# Antibody Fv against AmmeMemoRadiSam system protein B (Thermococci)

Target sequence, which may be one domain of the protein: MVIASTDMMHYGYAYGYMPFRARGDDLLGRIREWDFRVIQKILEFDYKGMFDEIRKMDHTMCGPGGVATAIVFSRLSGAVEAEVLHYTTSFEVSRSTDAIVGYVSIVMRKA

Starting antibody Fv, heavy chain (HC) then light chain (LC), each numbered sequentially: VH: EVQLVESGGGLVQPGGSLRLSCAASGFTLSSYKLHWVRQAPGKGLEWVGLINPSRGKIIYDPKFQDRATISADNSKNTAYLQMNSLRAEDTAVYYCARDKQRRLYYWGQGTLVTVSS VL: DIQMTQSPSSLSASVGDRVTITCRASRDIDIFLNWYQQKPGKAPKVLIYYGFLLAEGVPSRFSGSGSGTDYTLTISSLQPEDFATYYCLQNKTKPYTFGQGTKVEIK

In silico complex, binder last:
């Protein structure tokens, strides 16, 4: 069993990264959708596709090399299933829209 | 092509038992989680339980746990649901479904169980 | 057990209408919500998983939103093939539980 946790999108004026604009709960939903374009590649064990999405989106995900290593190690260890354990944003705590960070935890395991 | 085919439904008397089969093709059953879901006529969907053969794990909705047994035969690529002490409210179409990354993506067409005197 | 409550239980709509169905969980289910479509005599078909991701082959007029306890399925422009019963499913915590269903009927 391999668990990968990482910071995803760094959205907002404070980060200089606003690939879209939206309000309130629509903003948090758009941020989650943005992050899941990358996360979906990780769930498929597709680390090359993960890097391709990050490049295409200019995504701000932290440590993609470490996640790619986790993918490869988990597959060599017999993993066939990857699942999101938790996804959240810094907004859940800070309540600020000036700077929002997405967070994800993913488990890779035998079914 | 992934396929699931349920069988073994039919008419059974209250208090009786029967064993439903879910024959899998296009994939190795023991590598995936398989779920049983039922639907009474005109009613909603109800999750019965799952088997995860790779971890040796079987989980039931507690309301079925004392009278249902989920199992699998890897040599036949087939899963089973044994139901005992059947009642009229167990009348339903029973589906098997294969999990695909947090969704029930592949479904059989179901087998009807009718519990009636 | 987590109870899932859908609203409305049924609705009537015309082709081209925007349709919204809601699902409320009795406890926080994070993002672990599916939406299913079922037509009479057929097995259910998954539309949405993780609250908002479209399953393979699902038309883009379907969308999901929400997190925590409150979730919404939206059909932006209803088509003739969309008249069906819709179910939410939470799969955060076993036993997995379905909502009671929402029947979408032609007006």
């Amino acid at each position: 069993m391999v668990i990968a946790s990482t910071d995803m999108m760094h959205y907002g004026y404070a980060y200089g990264y606003m690939p879209f604009r939206a309000r309130g709960d629509d903003l948090l939903g758009r941020i989650r959708e943005w992050d899941f374009r990358v996360i979906q590649k990780i769930l498929e064990f597709d680390y090359k596709g993960m890097f391709d999405e990050i490049r295409k989106m200019d995504h701000t995900m932290c440590g993609p090399g470490g996640v790619a290593t986790a993918i490869v190690f988990s597959r060599l260890s017999g993993a066939v299933e990857a699942e999101v354990l938790h996804y959240t944003t810094s907004f859940e705590v800070s309540r600020s829209t000036d700077a929002i960070v997405g967070y994800v935890s993913i488990v890779m395991r035998k079914a | 092509e992934v396929q699931l085919v349920e069988s073994g439904g039919g008419l059974v008397q209250p208090g009786g038992s029967l064993r439903l089969s879910c024959a899998a093709s296009g994939f190795t059953l023991s590598s995936y989680k398989l779920h049983w879901v039922r639907q009474a006529p005109g009613k909603g969907l109800e999750w019965v339980g799952l088997i995860n053969p790779s971890r040796g794990k079987i989980i039931y909705d507690p309301k079925f746990q004392d009278r249902a047994t989920i199992s699998a035969d890897n040599s036949k690529n087939t899963a089973y649901l044994q139901m005992n002490s059947l009642r009229a409210e167990d009348t339903a179409v029973y589906y098997c479904a294969r999990d695909k990354q947090r969704r029930l993506y592949y479904w059989g067409q179901g087998t009807l169980v009718t519990v009636s005197s | 057990d987590i109870q899932m409550t859908q609203s409305p239980s049924s609705l009537s709509a015309s082709v081209g209408d925007r349709v919204t169905i809601t699902c409320r969980a009795s406890r926080d289910i994070d993002i672990f919500l599916n939406w299913y479509q079922q037509k009479p005599g057929k097995a259910p078909k998954v539309l949405i998983y993780y609250g908002f991701l479209l399953a393979e082959g699902v038309p883009s007029r379907f969308s999901g939103s929400g997190s925590g306890t409150d979730y919404t399925l939206t059909i932006s422009s209803l088509q003739p093939e969309d008249f069906a019963t819709y179910y939410c499913l939470q799969n955060k915590t076993k036993p997995y539980t379905f909502g009671q269903g929402t029947k979408v009927e032609i007006k």

Nobody has measured binding here: every structure and every effect described below was computed by a structure prediction model.

## CDR-L2 and its framework edge

Round 1 tested the mutation LC F52W in CDR-L2, the second light chain loop. The model could not settle where the starting binder sat on the target, so the contacts of F52 were unknown. LC F52W was predicted to leave a weaker binder, and the baseline stayed as it was. W52 had no settled position either. Tryptophan is bulkier than phenylalanine, which may have suited this position less, but no contacts were available to confirm it.

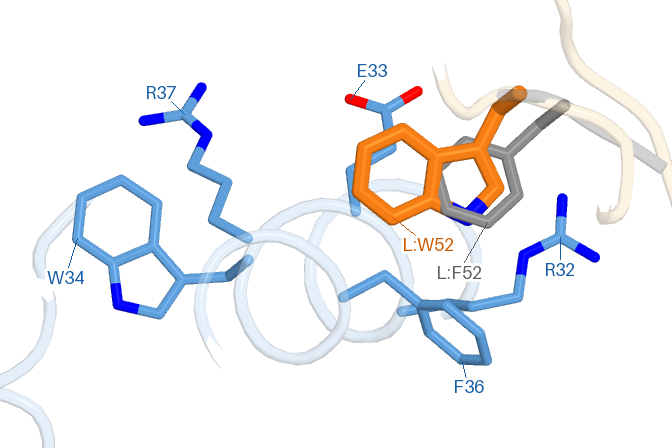
Close-up of LC F52W with target residues R32, E33, W34, F36 and R37; the old side chain is gray, the new one orange and the target's residues blue. Here and below, any dashes link polar atoms that lie close in one sampled model; some don't hold up in repeat predictions, and the text doesn't count them.

Round 2 moved to LC Y49L, in the framework just before CDR-L2. Y49 also lacked a reliable placement. Status of LC Y49L: predicted affinity diminished versus the baseline, which was kept. L49 was no better placed. Leucine lacks tyrosine's ring and hydroxyl, so the loss of one or both may have mattered.

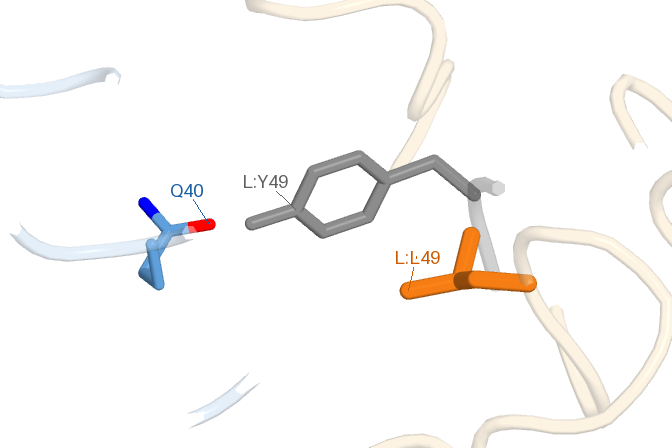
Close-up of LC Y49L with target residue Q40.

## CDR-H2 and CDR-L1

Round 3 paired two neighbours in CDR-H2, HC S54F and HC R55D. Neither S54 nor R55 had a dependable position against the target. Evaluated together, the two mutations gave a binder predicted to bind more weakly than the baseline, so neither was carried forward. F54 and D55 remained unplaced. One change swapped a small polar side chain for a large aromatic one and the other reversed a charge; the round cannot say which did the harm.

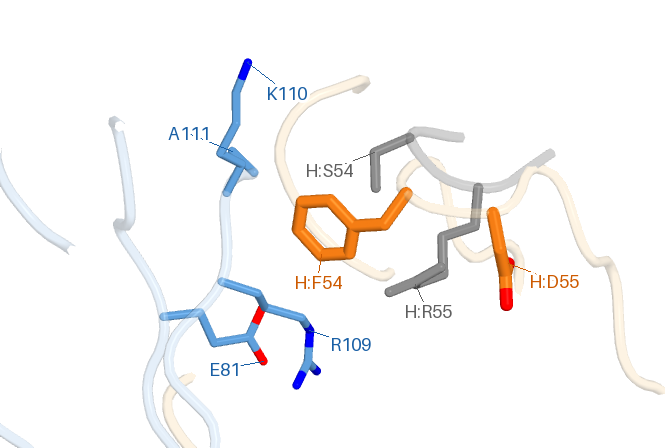
Close-up of HC S54F and R55D with target residues E81, R109, K110 and A111, the old binder laid onto the new pose.

Round 4 combined LC D30T in CDR-L1 with LC Y49F in the framework. Contacts for D30 and Y49 were still unresolved. With both mutations introduced into the baseline, predicted binding to the target was weakened, and the baseline stood. The new residues were not confidently placed. Phenylalanine keeps tyrosine's ring but drops its hydroxyl, a possible cost, though D30T may have contributed just as much.

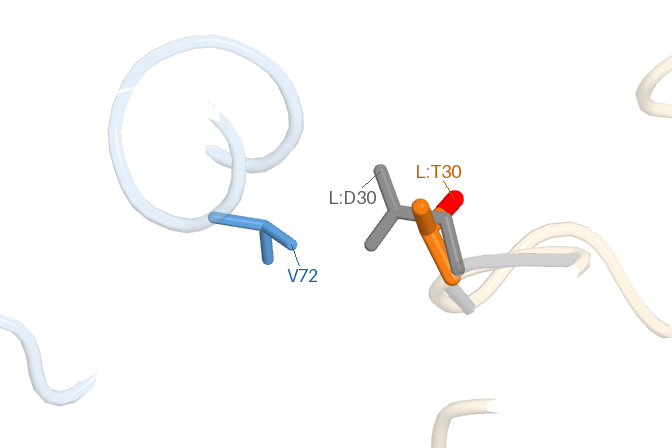
Close-up of LC D30T with target residue V72, the old binder laid onto the new pose.

## CDR-L2 and CDR-H3

Round 5 returned to LC position 52 with F52I, where the starting F52 had no known contacts. LC F52I was predicted to leave a stronger binder, and it became the baseline. The model now placed the interface with confidence, and I52 packed against R32, E33 and F36 of the target. A compact aliphatic side chain probably fits this helix surface better than a large flat ring.

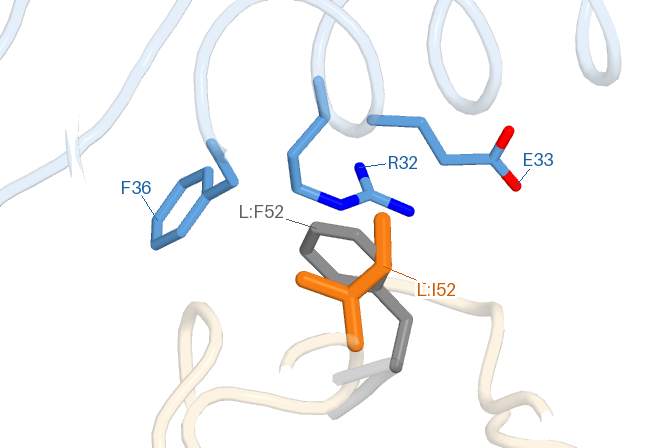
Close-up of LC F52I with target residues R32, E33 and F36.

Round 6 combined HC R102P in CDR-H3 with LC L53W in CDR-L2. In the baseline, R102 packed on the target's E83 and formed a salt bridge with it, while L53 packed on F36 and Q40. Status of the R102P and L53W pair: predicted affinity greatly diminished versus the baseline, which was retained. Confidence in the pose was lost. Proline carries no charge and so cannot replace the salt bridge, a likely part of the cost, but the share due to L53W is unknown.

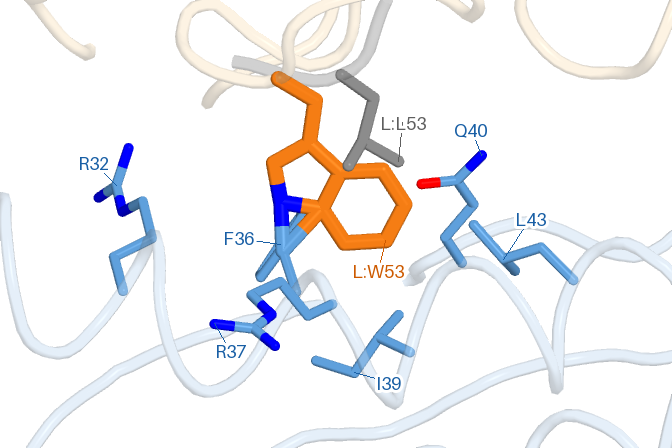
Close-up of LC L53W with target residues R32, F36, R37, I39, Q40 and L43.

Round 7 joined LC Y50F and LC I52L, both in CDR-L2. Y50 packed on F36, L43 and V84, and its side chain hydrogen-bonded to the backbone of V84. I52 lay against R32, E33 and F36. Evaluated together, these mutations gave a binder predicted to bind far more weakly than the baseline, so both were dropped. Neither new residue could be placed reliably. Phenylalanine has no hydroxyl with which to keep the hydrogen bond, which may explain part of the fall.

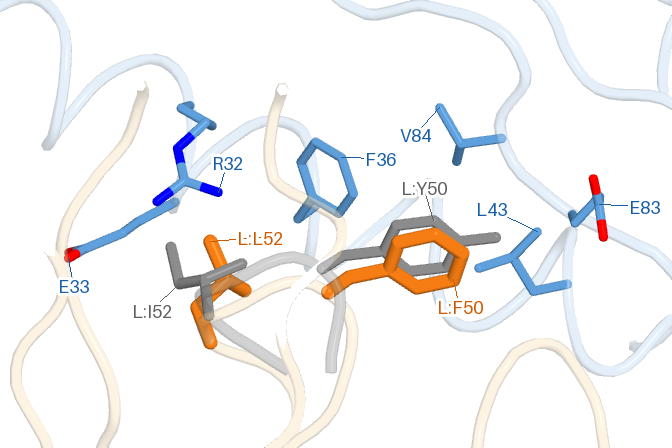
Close-up of LC Y50F and I52L with target residues R32, E33, F36, L43, E83 and V84.

Round 8 tested HC Q101S, near the middle of CDR-H3. Q101 hydrogen-bonded to the backbone of L43 and packed on E81. When HC Q101S was introduced into the baseline, predicted binding to the target improved, and the mutation was carried forward. S101 hydrogen-bonded to the backbone of A82 instead. Nearby, HC K33 gained a salt bridge with E83, although HC D99 came close to E81, a like charge, and LC G66 lost a backbone hydrogen bond to R32. The smaller serine may have let CDR-H3 settle differently against the strand.

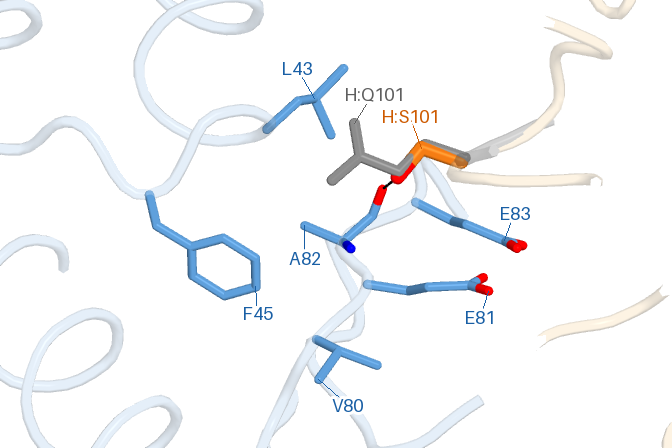
Close-up of HC Q101S with target residues L43, F45, V80, E81, A82 and E83.

Round 9 placed two basic residues in CDR-L2, LC Y50H and LC L54K. Y50 still held F36, L43 and V84, including the hydrogen bond to V84's backbone, and the backbone of L54 hydrogen-bonded to Q40. The pair was predicted to leave a much weaker binder, and the baseline did not change. No trustworthy contacts remained at either position. Histidine is smaller and more polar than tyrosine, so it probably filled the space beside F36 and L43 poorly; L54K could also have contributed.

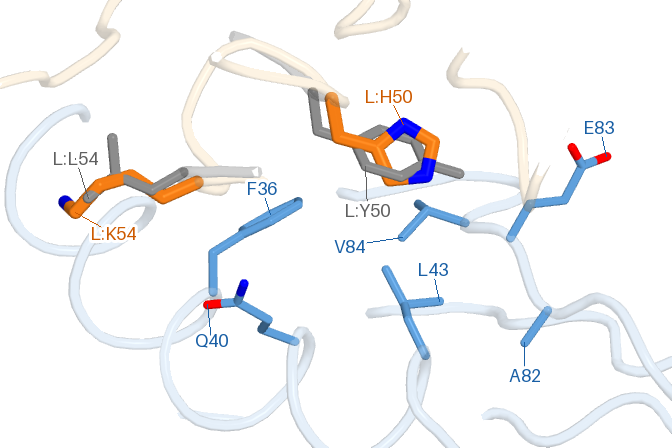
Close-up of LC Y50H and L54K with target residues F36, Q40, L43, A82, E83 and V84.

## CDR-H1, CDR-H2 and the base of CDR-H3

Round 10 tested HC S31D in CDR-H1, where S31 only brushed V80 and A111. Status of HC S31D: predicted affinity about the same as the baseline's, so the mutation was not adopted. D31 kept those light contacts and added another to K110. Although the charges are opposite, the touch was probably too slight to count for much.

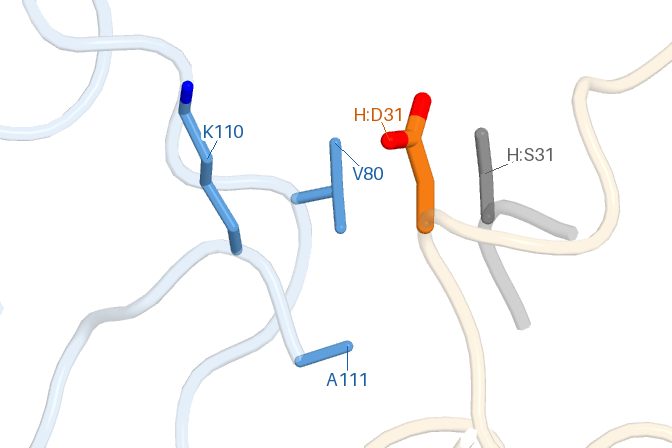
Close-up of HC S31D with target residues V80, K110 and A111.

Round 11 combined HC S54A in CDR-H2 with LC I52L in CDR-L2. S54 grazed A111, and I52 packed on R32, E33 and F36. Evaluated together, the mutations gave a binder predicted to bind about as strongly as the baseline, which was left alone. A54 still grazed A111, and L52 packed on the same three residues. Isoleucine and leucine are similar in size and greasiness, which fits the even result. It also makes I52L a less likely main cause of the loss in round 7, although the baseline had changed since then.

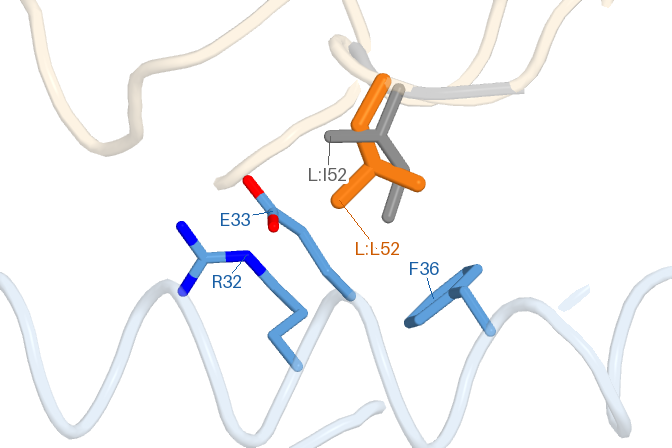
Close-up of LC I52L with target residues R32, E33 and F36.

Round 12 introduced two arginines, HC Y32R in CDR-H1 and HC D99R at the start of CDR-H3. Y32 made slight contact with E81 and A111, while D99 sat near the like-charged E81. When both were introduced into the baseline, predicted binding to the target improved, and the pair was carried forward. R32 packed on V80 and hydrogen-bonded to its backbone; R99 formed salt bridges with E81 and E83. HC K33 lost its salt bridge with E83. Replacing a negative charge with a positive one beside two glutamates probably helped, but the round does not separate R99 from R32.

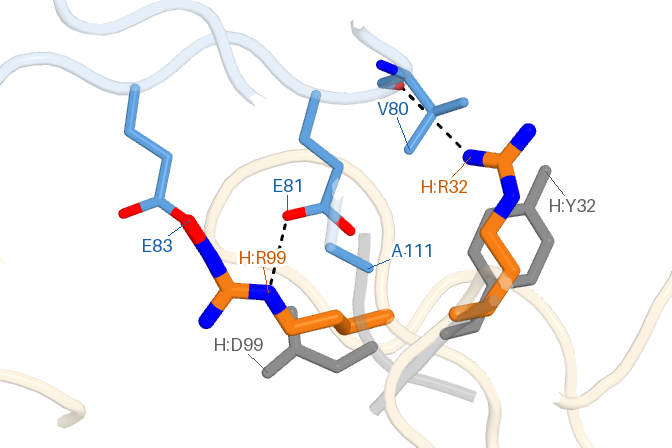
Close-up of HC Y32R and D99R with target residues V80, E81, E83 and A111.

## The LC loops and CDR-H3

Round 13 paired LC I31E in CDR-L1 with LC Y49S in the framework. I31 packed on the target's R32 and F36, and Y49 hydrogen-bonded to Q40. The two mutations were predicted to leave a much weaker binder, and the baseline was kept. The pose was no longer reliable. A charged glutamate is a poor substitute for isoleucine against F36, even with R32 nearby, and the much smaller serine may not have reached Q40. Their effects cannot be separated.

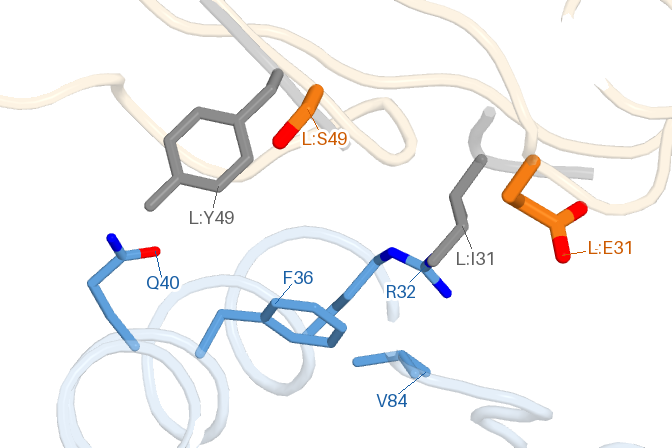
Close-up of LC I31E and Y49S with target residues R32, F36, Q40 and V84.

Round 14 combined HC K100Q in CDR-H3 with LC G51T in CDR-L2. K100 touched E81 lightly, and G51 had no steady contact with the target. Status of the K100Q and G51T pair: predicted affinity improved over the baseline, and both mutations were carried forward. Q100 lightly touched V80 and E81, and T51 brushed R32. LC I31 shifted its packing from F36 to V84, and LC E56 no longer sat near the like-charged E44. These changes are too small to explain the gain clearly.

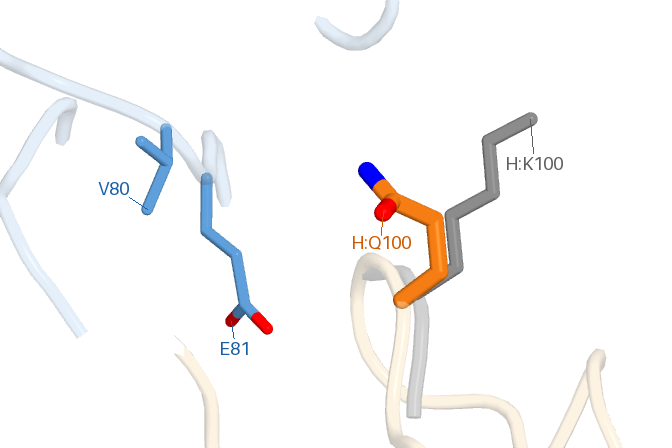
Close-up of HC K100Q with target residues V80 and E81.

Round 15 tested HC R32A in CDR-H1 with LC D30Q in CDR-L1. R32, introduced in round 12, packed on V80 and hydrogen-bonded to its backbone; D30 touched H86 lightly. Evaluated together, the mutations gave a binder predicted to bind far more weakly than the baseline, so neither was kept. A32 only grazed A111, and Q30 had no steady contact. HC K33 gained a salt bridge with E81, but LC Y49 lost its hydrogen bond to Q40. Alanine is too short and nonpolar to replace arginine's contacts, probably a large part of the loss, though D30Q was also present.

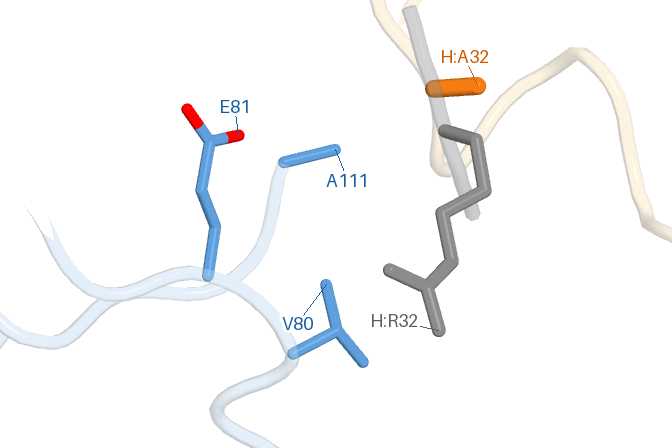
Close-up of HC R32A with target residues V80, E81 and A111.

Round 16 tested LC Y50I alone. Y50 packed on F36, L43 and V84 and hydrogen-bonded to V84's backbone. When LC Y50I was introduced into the baseline, predicted binding to the target was severely weakened, and Y50 stayed. I50 packed only on F36. Isoleucine has neither the ring nor the hydroxyl of tyrosine, which probably explains the lost contacts. With no second mutation present, this loss belongs to position 50.

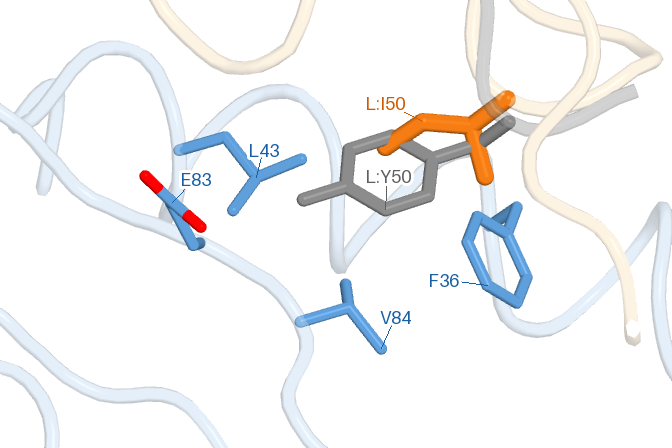
Close-up of LC Y50I with target residues F36, L43, E83 and V84.

## The final binder

The best design was the one from round 14, carrying HC Y32R, D99R, K100Q and Q101S with LC G51T and F52I: VH: EVQLVESGGGLVQPGGSLRLSCAASGFTLSSRKLHWVRQAPGKGLEWVGLINPSRGKIIYDPKFQDRATISADNSKNTAYLQMNSLRAEDTAVYYCARRQSRRLYYWGQGTLVTVSS VL: DIQMTQSPSSLSASVGDRVTITCRASRDIDIFLNWYQQKPGKAPKVLIYYTILLAEGVPSRFSGSGSGTDYTLTISSLQPEDFATYYCLQNKTKPYTFGQGTKVEIK

It was predicted to bind far more strongly than the starting design, with a confidently modelled interface.

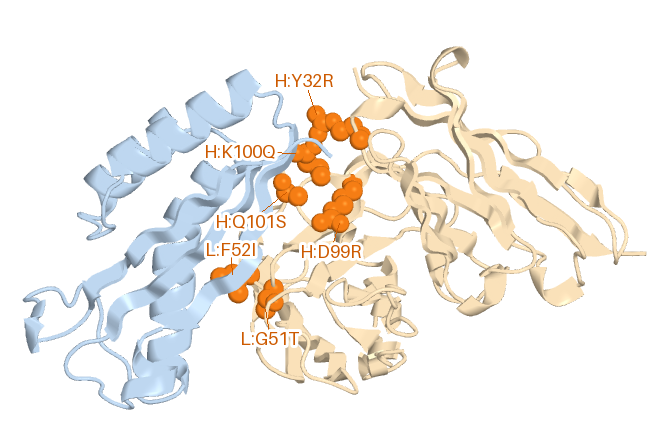
The whole final complex, with the target pale blue, the binder pale orange and the side chains that differ from the start shown as orange spheres.

## What this target wants from a binder

The predictions favor a binder that covers two neighbouring surfaces: a helix presenting R32, E33, F36, Q40 and L43, and an acidic strand running from V80 to V84.

The light chain covers the helix. Position 50 wants tyrosine, which combines an aromatic ring with a hydroxyl; I50 alone was costly, and F50 and H50 failed in pairs. Position 52 favors a mid-sized aliphatic residue: isoleucine beat phenylalanine, tryptophan did worse, and leucine looked equivalent in round 11. Y49 is best kept, since L49 alone was worse and F49 and S49 appeared only in losing pairs. I31 and L53 seem to want to stay greasy and moderate in size, though each was tested only alongside another mutation.

The heavy chain covers the strand. Arginines at 99 and 102 pair with E81 and E83, and R32 reaches the backbone of V80. The evidence for all three comes from paired mutations, so their separate worth is uncertain. Serine at 101 is better supported, having beaten glutamine on its own. HC N52 and R55 hydrogen-bond to the backbone of A111 in the final model, but N52 was never varied and R55 only in a pair.

The predictions advise against negative charge facing E81 and E83, and against losing tyrosine at LC 50. Positions that only graze the target, such as HC 31, offer little: adding a charge there changed almost nothing.